# A nanobody against an archaeal TATA-box-binding protein

The target is TATA-box-binding protein from the TACK group: MMLGELAIKIENVVASGALKNKIDLNAVIKMFPEAEYRPKKFPGVILRVKQPTATFLIFCSGKIVCVGAGSEREAETALRKLIRRLEDGGVLIAGEPDIQIKNVVASANLGGSVDLLRLYESTREMRGRVMYEPDQFPGLIYRMERPRAVLLIYSNGRLVCVGARREKDVHDAILKIHHELETKKLIYRG

The starting binder is a nanobody: EVQLVESGGGTVQPGGSLRLSCEVSGTDFDPIESGWDRQAPGKQRELVATISSKSKQTYADSVKGRFAISRDKDKNTVYLEMNNLKPEDTAVYYCDVLYGSKKSKLNSVSWGQGTQVTVSS

This is the structural model for those sequences.
Amino acid sequence: MMLGELAIKIENVVASGALKNKIDLNAVIKMFPEAEYRPKKFPGVILRVKQPTATFLIFCSGKIVCVGAGSEREAETALRKLIRRLEDGGVLIAGEPDIQIKNVVASANLGGSVDLLRLYESTREMRGRVMYEPDQFPGLIYRMERPRAVLLIYSNGRLVCVGARREKDVHDAILKIHHELETKKLIYRG
Amino acid sequence: EVQLVESGGGTVQPGGSLRLSCEVSGTDFDPIESGWDRQAPGKQRELVATISSKSKQTYADSVKGRFAISRDKDKNTVYLEMNNLKPEDTAVYYCDVLYGSKKSKLNSVSWGQGTQVTVSS
């Protein structure tokens, strides 16, 4: 089975950077007049950028979150670039930032429809980890431990993989669930 | 975009109780399901409890009858009431929120950084 046949697409990568010092959010707002700061609704500054497209969440604690990146490398690069821009604009940066990938979201297509009820019945030993209650949520929720991720499986064959910390883990999780579905003959391509 | 802050962890004696809180903040999110996992040193992360948007609850067999998950929609906070605690409950406890967005059509999950629970005799 080929990854291209599953049409795996990285939809979003979330990364965070933790500075050793607090950030003056008023200085950030002055540097970026397009930024949003509405502390009654959200405690950080929201800054949207275009090249590459990403959104930064900047907190007075020193935490900066990058969302909307297309890859791990893109997310890390975007965070490092923002931190340099803050420093160049006079924001104090103490020490090396702690940069971590927090979430990788991907989608895939299984190439056929999936019998979600049969899948649910075949995973009784995974109660709590596999949940299918279509009156609440139309997809089957599959909480995978190795690799750590949550898979949302829809009857039309669409997959969403959320909560992975690495792009490799996304691919491993999707391949693992695809193998299980194929082995149990739960994908219908007719 | 969604941030989780866990609190309420600590050290208790066997038979004691703790209440964990997970405050969720963010813009433009619709919760689908929230939950608590735990990880003891050297062990695999295990599911503890989940609560759906319609308040249907599930529990791991190891905590049934001792733990209760609940939610306050007004405060965007998920709770785990832990009673009759045992040394085996010692772990870092992590909350999660599975959510969607009307604007972006994407589903996602956020994980907290964890709060330590220690049950020592």

Residues are numbered sequentially along each chain, without antibody conventions. All structures and binding effects here are computed rather than measured.

The site spans target strands and neighbouring loops, where nonpolar Phe137, Ile141, Leu152 and Val162 lie among polar Asn103, Glu133 and Arg143. The nanobody meets it with framework residues and all three complementarity-determining regions (CDRs). Each step modifies the current lead, initially the starting design.

## 1. Ser104→Arg

Grafting Ser104→Arg onto CDR3 leaves the predicted grip about the same. Serine has no stable partner, and arginine only grazes target Asn12 and Gly68. Elsewhere, binder Asn107 gains contact with target Phe137, while binder Asp37 loses its salt bridge to target Arg148. Serine stays.

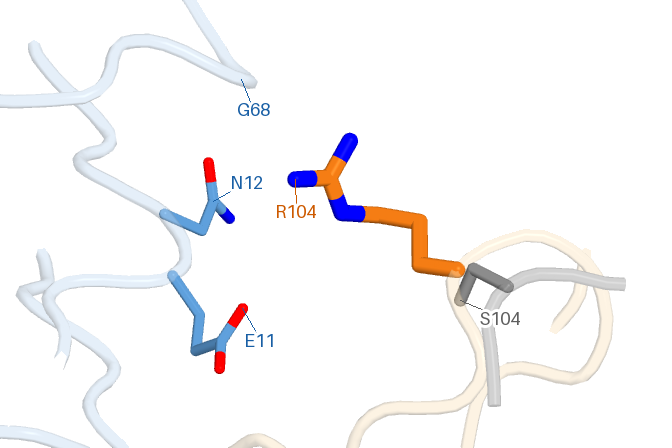
Ser104→Arg, with the old side chain gray, the new one orange, and target Glu11, Asn12 and Gly68 blue. Dashes in these pictures mark polar contacts in a single prediction; the discussion ignores those that don't recur across predictions.

## 2. Leu98→Pro

Leu98→Pro in CDR3 makes the binder far inferior to the current lead in predicted binding. Leucine rests against target Ile141 and Leu152, whereas the variant cannot be placed reliably. Proline probably sacrifices that hydrophobic fit and may distort the backbone. It is dropped.

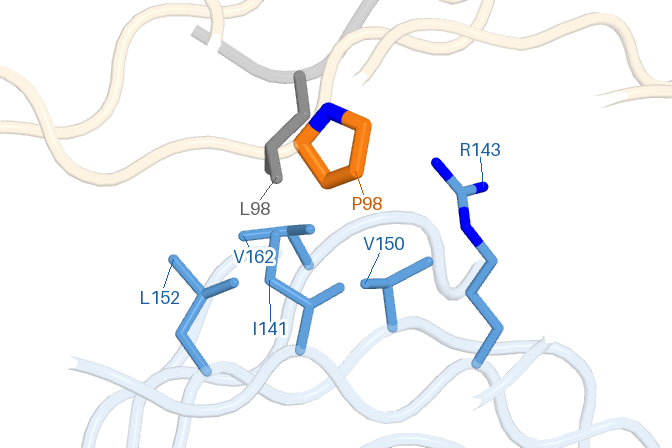
Leu98→Pro with target Ile141, Arg143 and Leu152.

## 3. Leu98→Arg

The computed effect of Leu98→Arg is a large decrease in binding. Again, no dependable binding geometry emerges. A charged group is presumably a poor partner for nonpolar target Ile141 and Leu152, and leucine is retained.

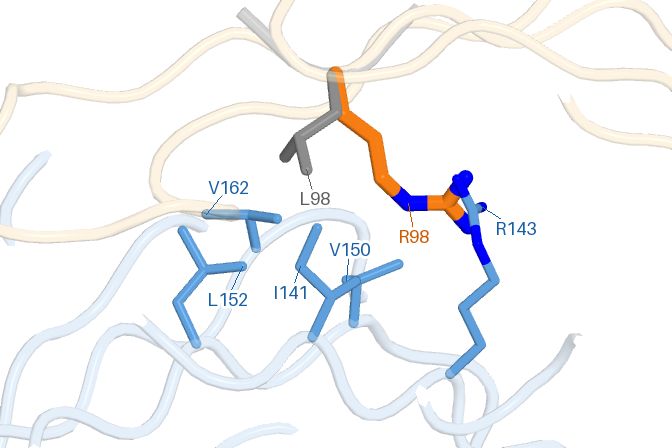
Leu98→Arg laid onto the earlier design's pose, with target Ile141, Arg143 and Leu152.

## 4. Glu33→Gln

In the model, Glu33→Gln in CDR1 renders the binder stickier toward the target. Glutamate forms a salt bridge with target Arg143; glutamine hydrogen-bonds to it and also lies against target Ile141. The bridge from binder Asp37 to target Arg148 disappears. A neutral amide may be easier to bury beside a hydrophobic residue while still satisfying the arginine. This variant becomes the current lead.

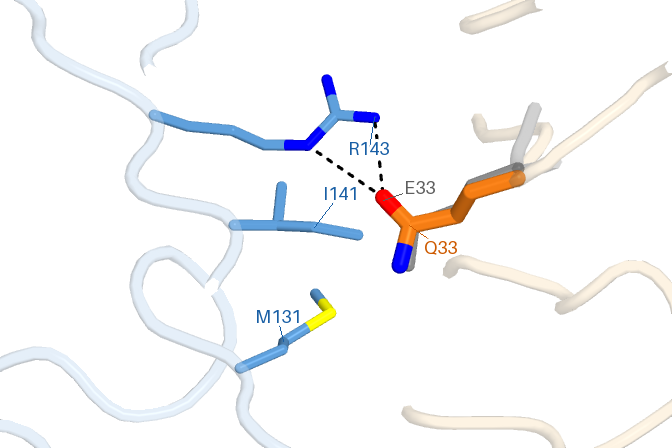
Glu33→Gln with target Met131, Ile141 and Arg143.

## 5. Val109→Ile

If Val109→Ile is made in CDR3, the binder is expected to bind better. Both residues contact target Val162, and isoleucine restores a backbone hydrogen bond to target Asn103 seen in the starting design. Binder Lys54 loses its hydrogen bond to the backbone of target Asp135. The extra carbon plausibly fills space while preserving valine's branching. Isoleucine is carried forward.

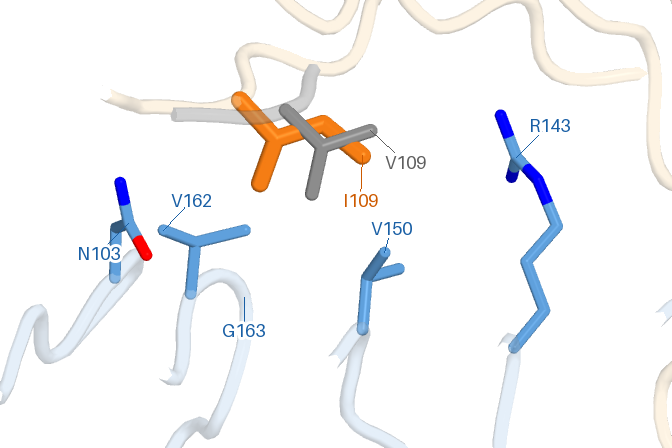
Val109→Ile with target Asn103, Val150 and Val162.

## 6. Ile32→Ala/Thr58→Ser

Ile32→Ala/Thr58→Ser, in CDR1 and CDR2, seems to hurt predicted binding greatly. Alanine still touches target Phe137, but serine gives up threonine's contact with target Met131. Binder Gln33 also loses its packing against target Ile141, and binder Lys56 its salt bridge to target Glu133. Reduced nonpolar contact may outweigh the new hydrogen bonds made by binder Ser52 and Ser53, though neither substitution can be blamed alone. Both are discarded.

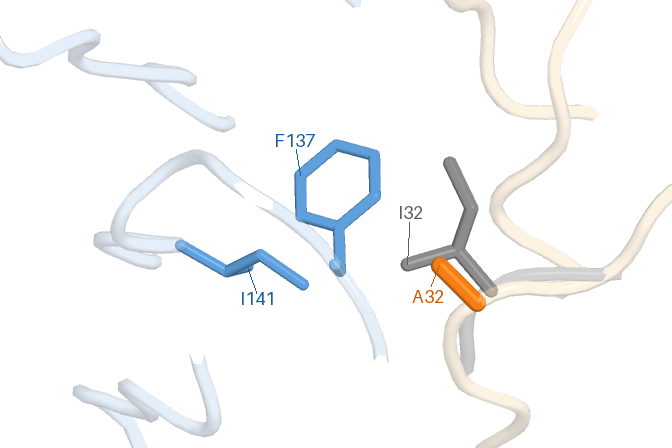
Ile32→Ala with target Phe137 and Ile141.

## 7. Lys56→Arg

Introducing Lys56→Arg into CDR2 leaves the modelled grip essentially unchanged. Either side chain lies against target Glu133 and forms a salt bridge with it, so the two cations appear interchangeable. Lysine remains.

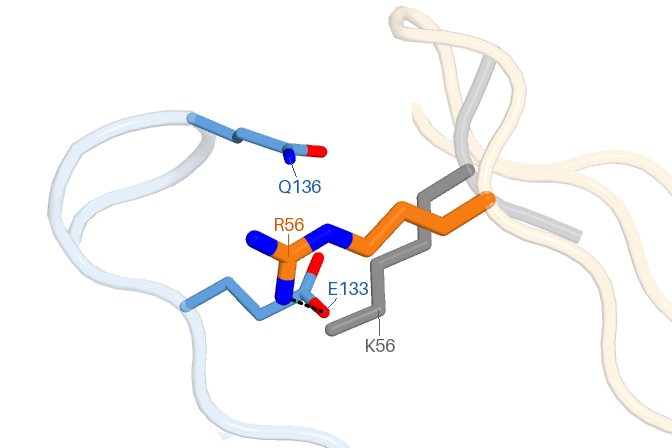
Lys56→Arg with target Glu133 and Gln136.

## 8. Ser104→Arg

Ser104→Arg, now alongside binder Gln33 and Ile109, puts predicted binding on par with the current lead. Arginine merely brushes target Asn12, Val67 and Gly68, apparently adding little over the unengaged serine. It is not adopted.

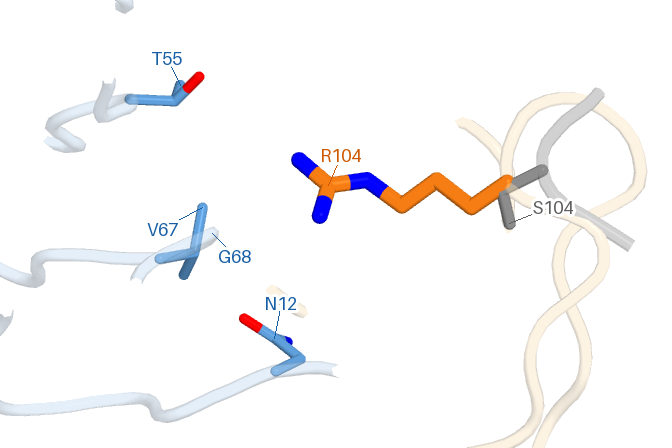
Ser104→Arg with target Asn12, Val67 and Gly68.

## 9. Gln57→Ala/Thr58→Gly

The computed effect of Gln57→Ala/Thr58→Gly in CDR2 is an increase in binding. Position 57 has no lasting contact before or after, while glycine loses threonine's packing against target Met131 and only skims target Gly128. However, binder Ser52 now meets Met131, and binder Thr50 hydrogen-bonds to the Gly128 backbone and leans on target Arg143.

Smaller residues may let CDR2 settle differently, offsetting losses that include the salt bridge from binder Lys56 to target Glu133. The credit belongs to the pair, and both enter the current lead.

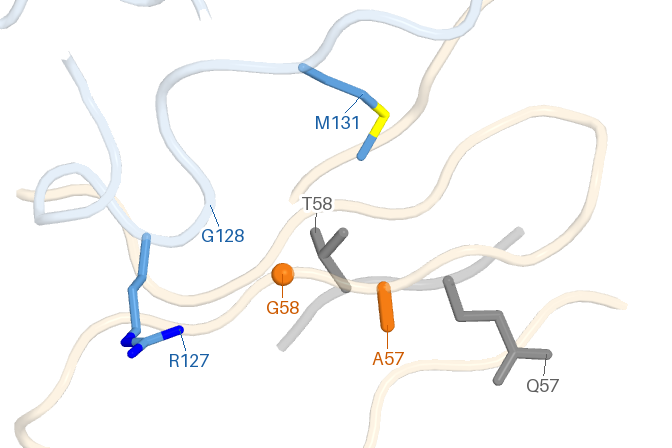
Gln57→Ala/Thr58→Gly with target Arg127, Gly128 and Met131.

## 10. Ser104→Arg/Asn107→His

Ser104→Arg/Asn107→His in CDR3 renders the modelled binder about as sticky as before. Histidine keeps asparagine's contact with target Leu152 and trades a hydrogen bond to target Tyr154 for packing against target Phe137, perhaps an even exchange. Arginine again makes only glancing contact. Neither is kept.

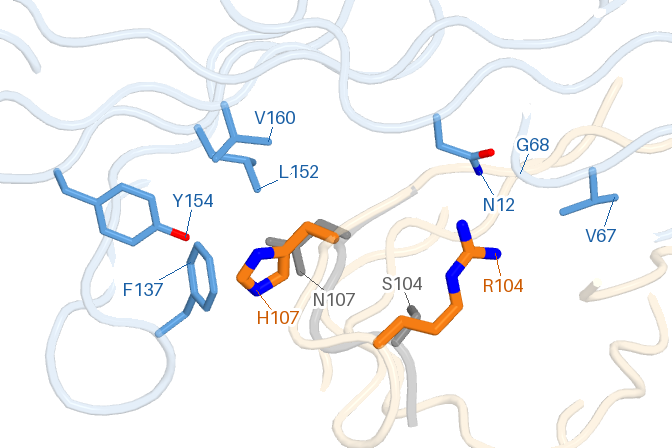
Ser104→Arg/Asn107→His with target Asn12, Phe137, Leu152 and Tyr154.

## 11. Ser53→Asp/Ser108→Ile

With Ser53→Asp/Ser108→Ile, the binder is expected to bind far worse. In CDR2, either residue 53 scarcely reaches target Gln136. In CDR3, isoleucine forfeits serine's hydrogen bond to target Asn103, and binder Leu98 separates from target Leu152, although binder Leu106 gains contact with target Asn12. Losing the hydroxyl at 108 is a plausible cause, but the aspartate may contribute. The pair is rejected.

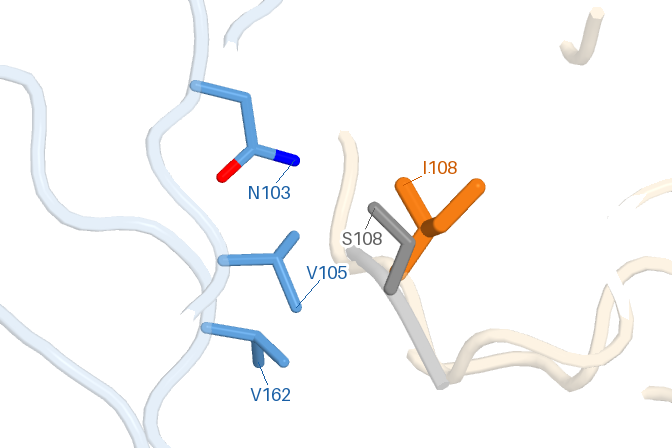
Ser108→Ile with target Asn103, Val105 and Val162.

## 12. Lys56→Arg/Ser104→Arg

Lys56→Arg/Ser104→Arg seems to do little to predicted binding. In the current lead, binder Lys56 hydrogen-bonds to target Tyr120 and touches target Glu133. Arginine exchanges that hydrogen bond for a salt bridge to Glu133, apparently of similar worth, while position 104 stays unengaged. The lead is unchanged.

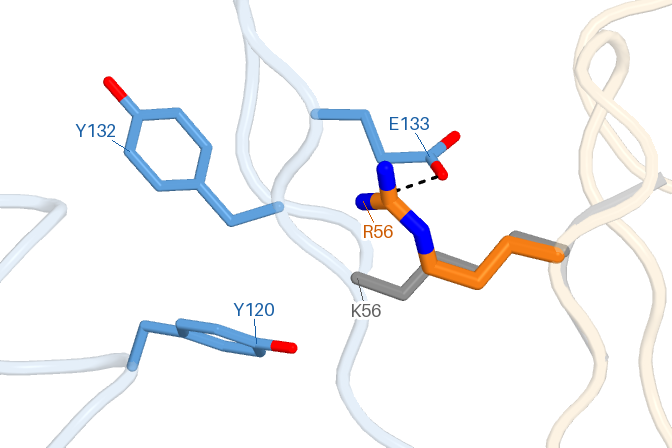
Lys56→Arg with target Tyr120, Tyr132 and Glu133.

## 13. Ile109→Leu

Placing Ile109→Leu in CDR3 loosens the predicted grip. Leucine preserves the backbone hydrogen bond to target Asn103 and the contact with target Val162, and even reaches target Gly163, so the contacts do not explain the decline. Isoleucine's branch next to the backbone may better suit the local shape. Isoleucine stays.

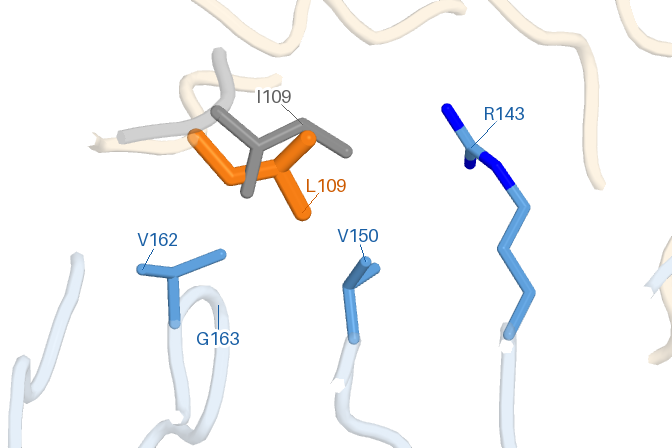
Ile109→Leu with target Val150, Val162 and Gly163.

## 14. Pro31→Thr/Lys54→Ser

Pro31→Thr/Lys54→Ser makes predicted binding inferior to that of the current lead. Position 31 in CDR1 has no persistent partner either way. In CDR2, serine retains lysine's contact with target Gln136 and adds a hydrogen bond to target Glu133. Binder Lys103 and Leu106 gain contacts too, but binder Ile32 and Leu98 lose target Phe137 and Leu152, respectively. That disturbed packing may be the cost, and either substitution could cause it. Both are dropped.

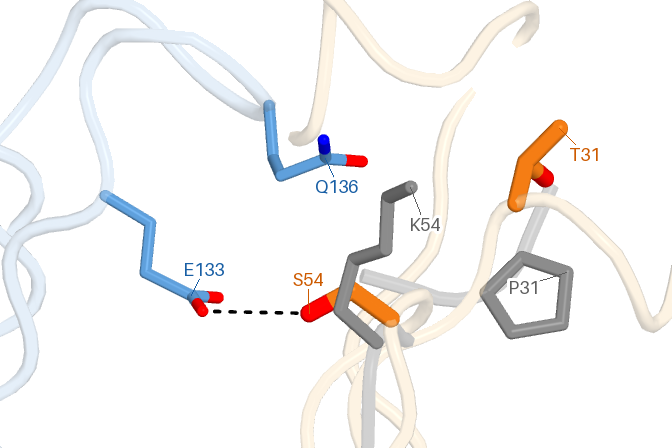
Pro31→Thr/Lys54→Ser with target Glu133 and Gln136.

## 15. Lys56→Arg/Asn107→His

The computed effect of Lys56→Arg/Asn107→His on binding is negligible. Arginine keeps lysine's contacts with target Tyr120 and Glu133 but approaches the positive charge of target Arg127. Histidine again swaps target Tyr154 for target Phe137. These differences appear to be minor or to cancel, and the current lead stands.

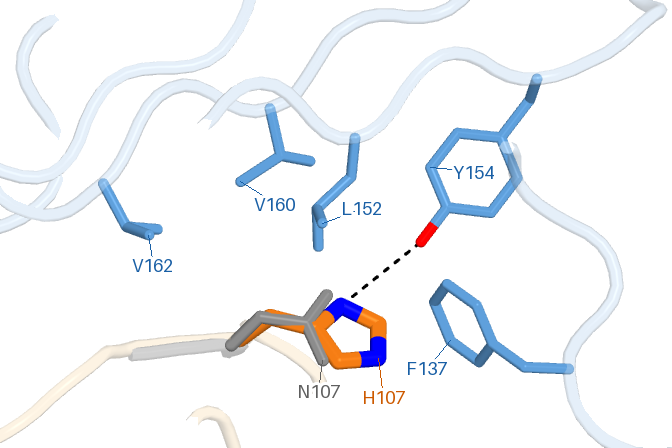
Asn107→His with target Phe137, Leu152 and Tyr154.

## 16. Ser53→Pro

Ser53→Pro in CDR2 leaves the binder roughly as sticky in the model. Both residues only graze target Gln136, suggesting a peripheral position that tolerates proline's ring. Serine is retained.

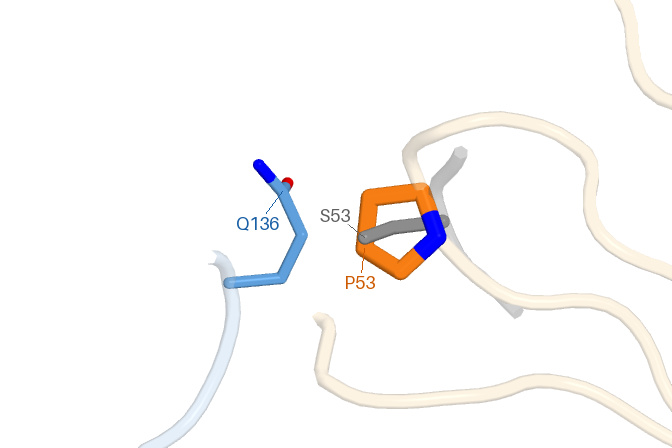
Ser53→Pro with target Gln136.

## What this target wants from a binder

The best design carries Glu33→Gln/Gln57→Ala/Thr58→Gly/Val109→Ile. It has a confidently modelled interface and is predicted to bind far better than the starting nanobody.

Its sequence is: EVQLVESGGGTVQPGGSLRLSCEVSGTDFDPIQSGWDRQAPGKQRELVATISSKSKAGYADSVKGRFAISRDKDKNTVYLEMNNLKPEDTAVYYCDVLYGSKKSKLNSISWGQGTQVTVSS

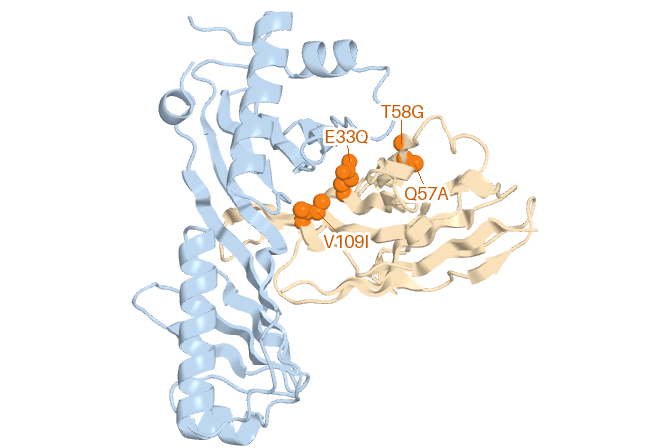
The whole final complex, with the target pale blue, the binder pale orange, and side chains that differ from the start as orange spheres.

The predictions favor a closely fitted hydrophobic centre, with binder Leu98 against target Ile141 and Leu152, and binder Ile109 against target Val162. Beside target Arg143, they prefer neutral glutamine at binder position 33, while binder Asp96 supplies a salt bridge. Less directly, paired substitutions support a bulky nonpolar residue at binder position 32 for target Phe137, a small hydrogen-bonding residue at 108 for target Asn103, and alanine with glycine at 57 and 58.

In the binder, the predictions strongly disfavor proline or arginine at 98, as well as Ile32→Ala/Thr58→Ser and Ser53→Asp/Ser108→Ile. Leucine at 109 and Pro31→Thr/Lys54→Ser carry smaller predicted penalties. Arginine at 56 or 104, histidine at 107 and proline at 53 appear tolerated but bring no computed gain.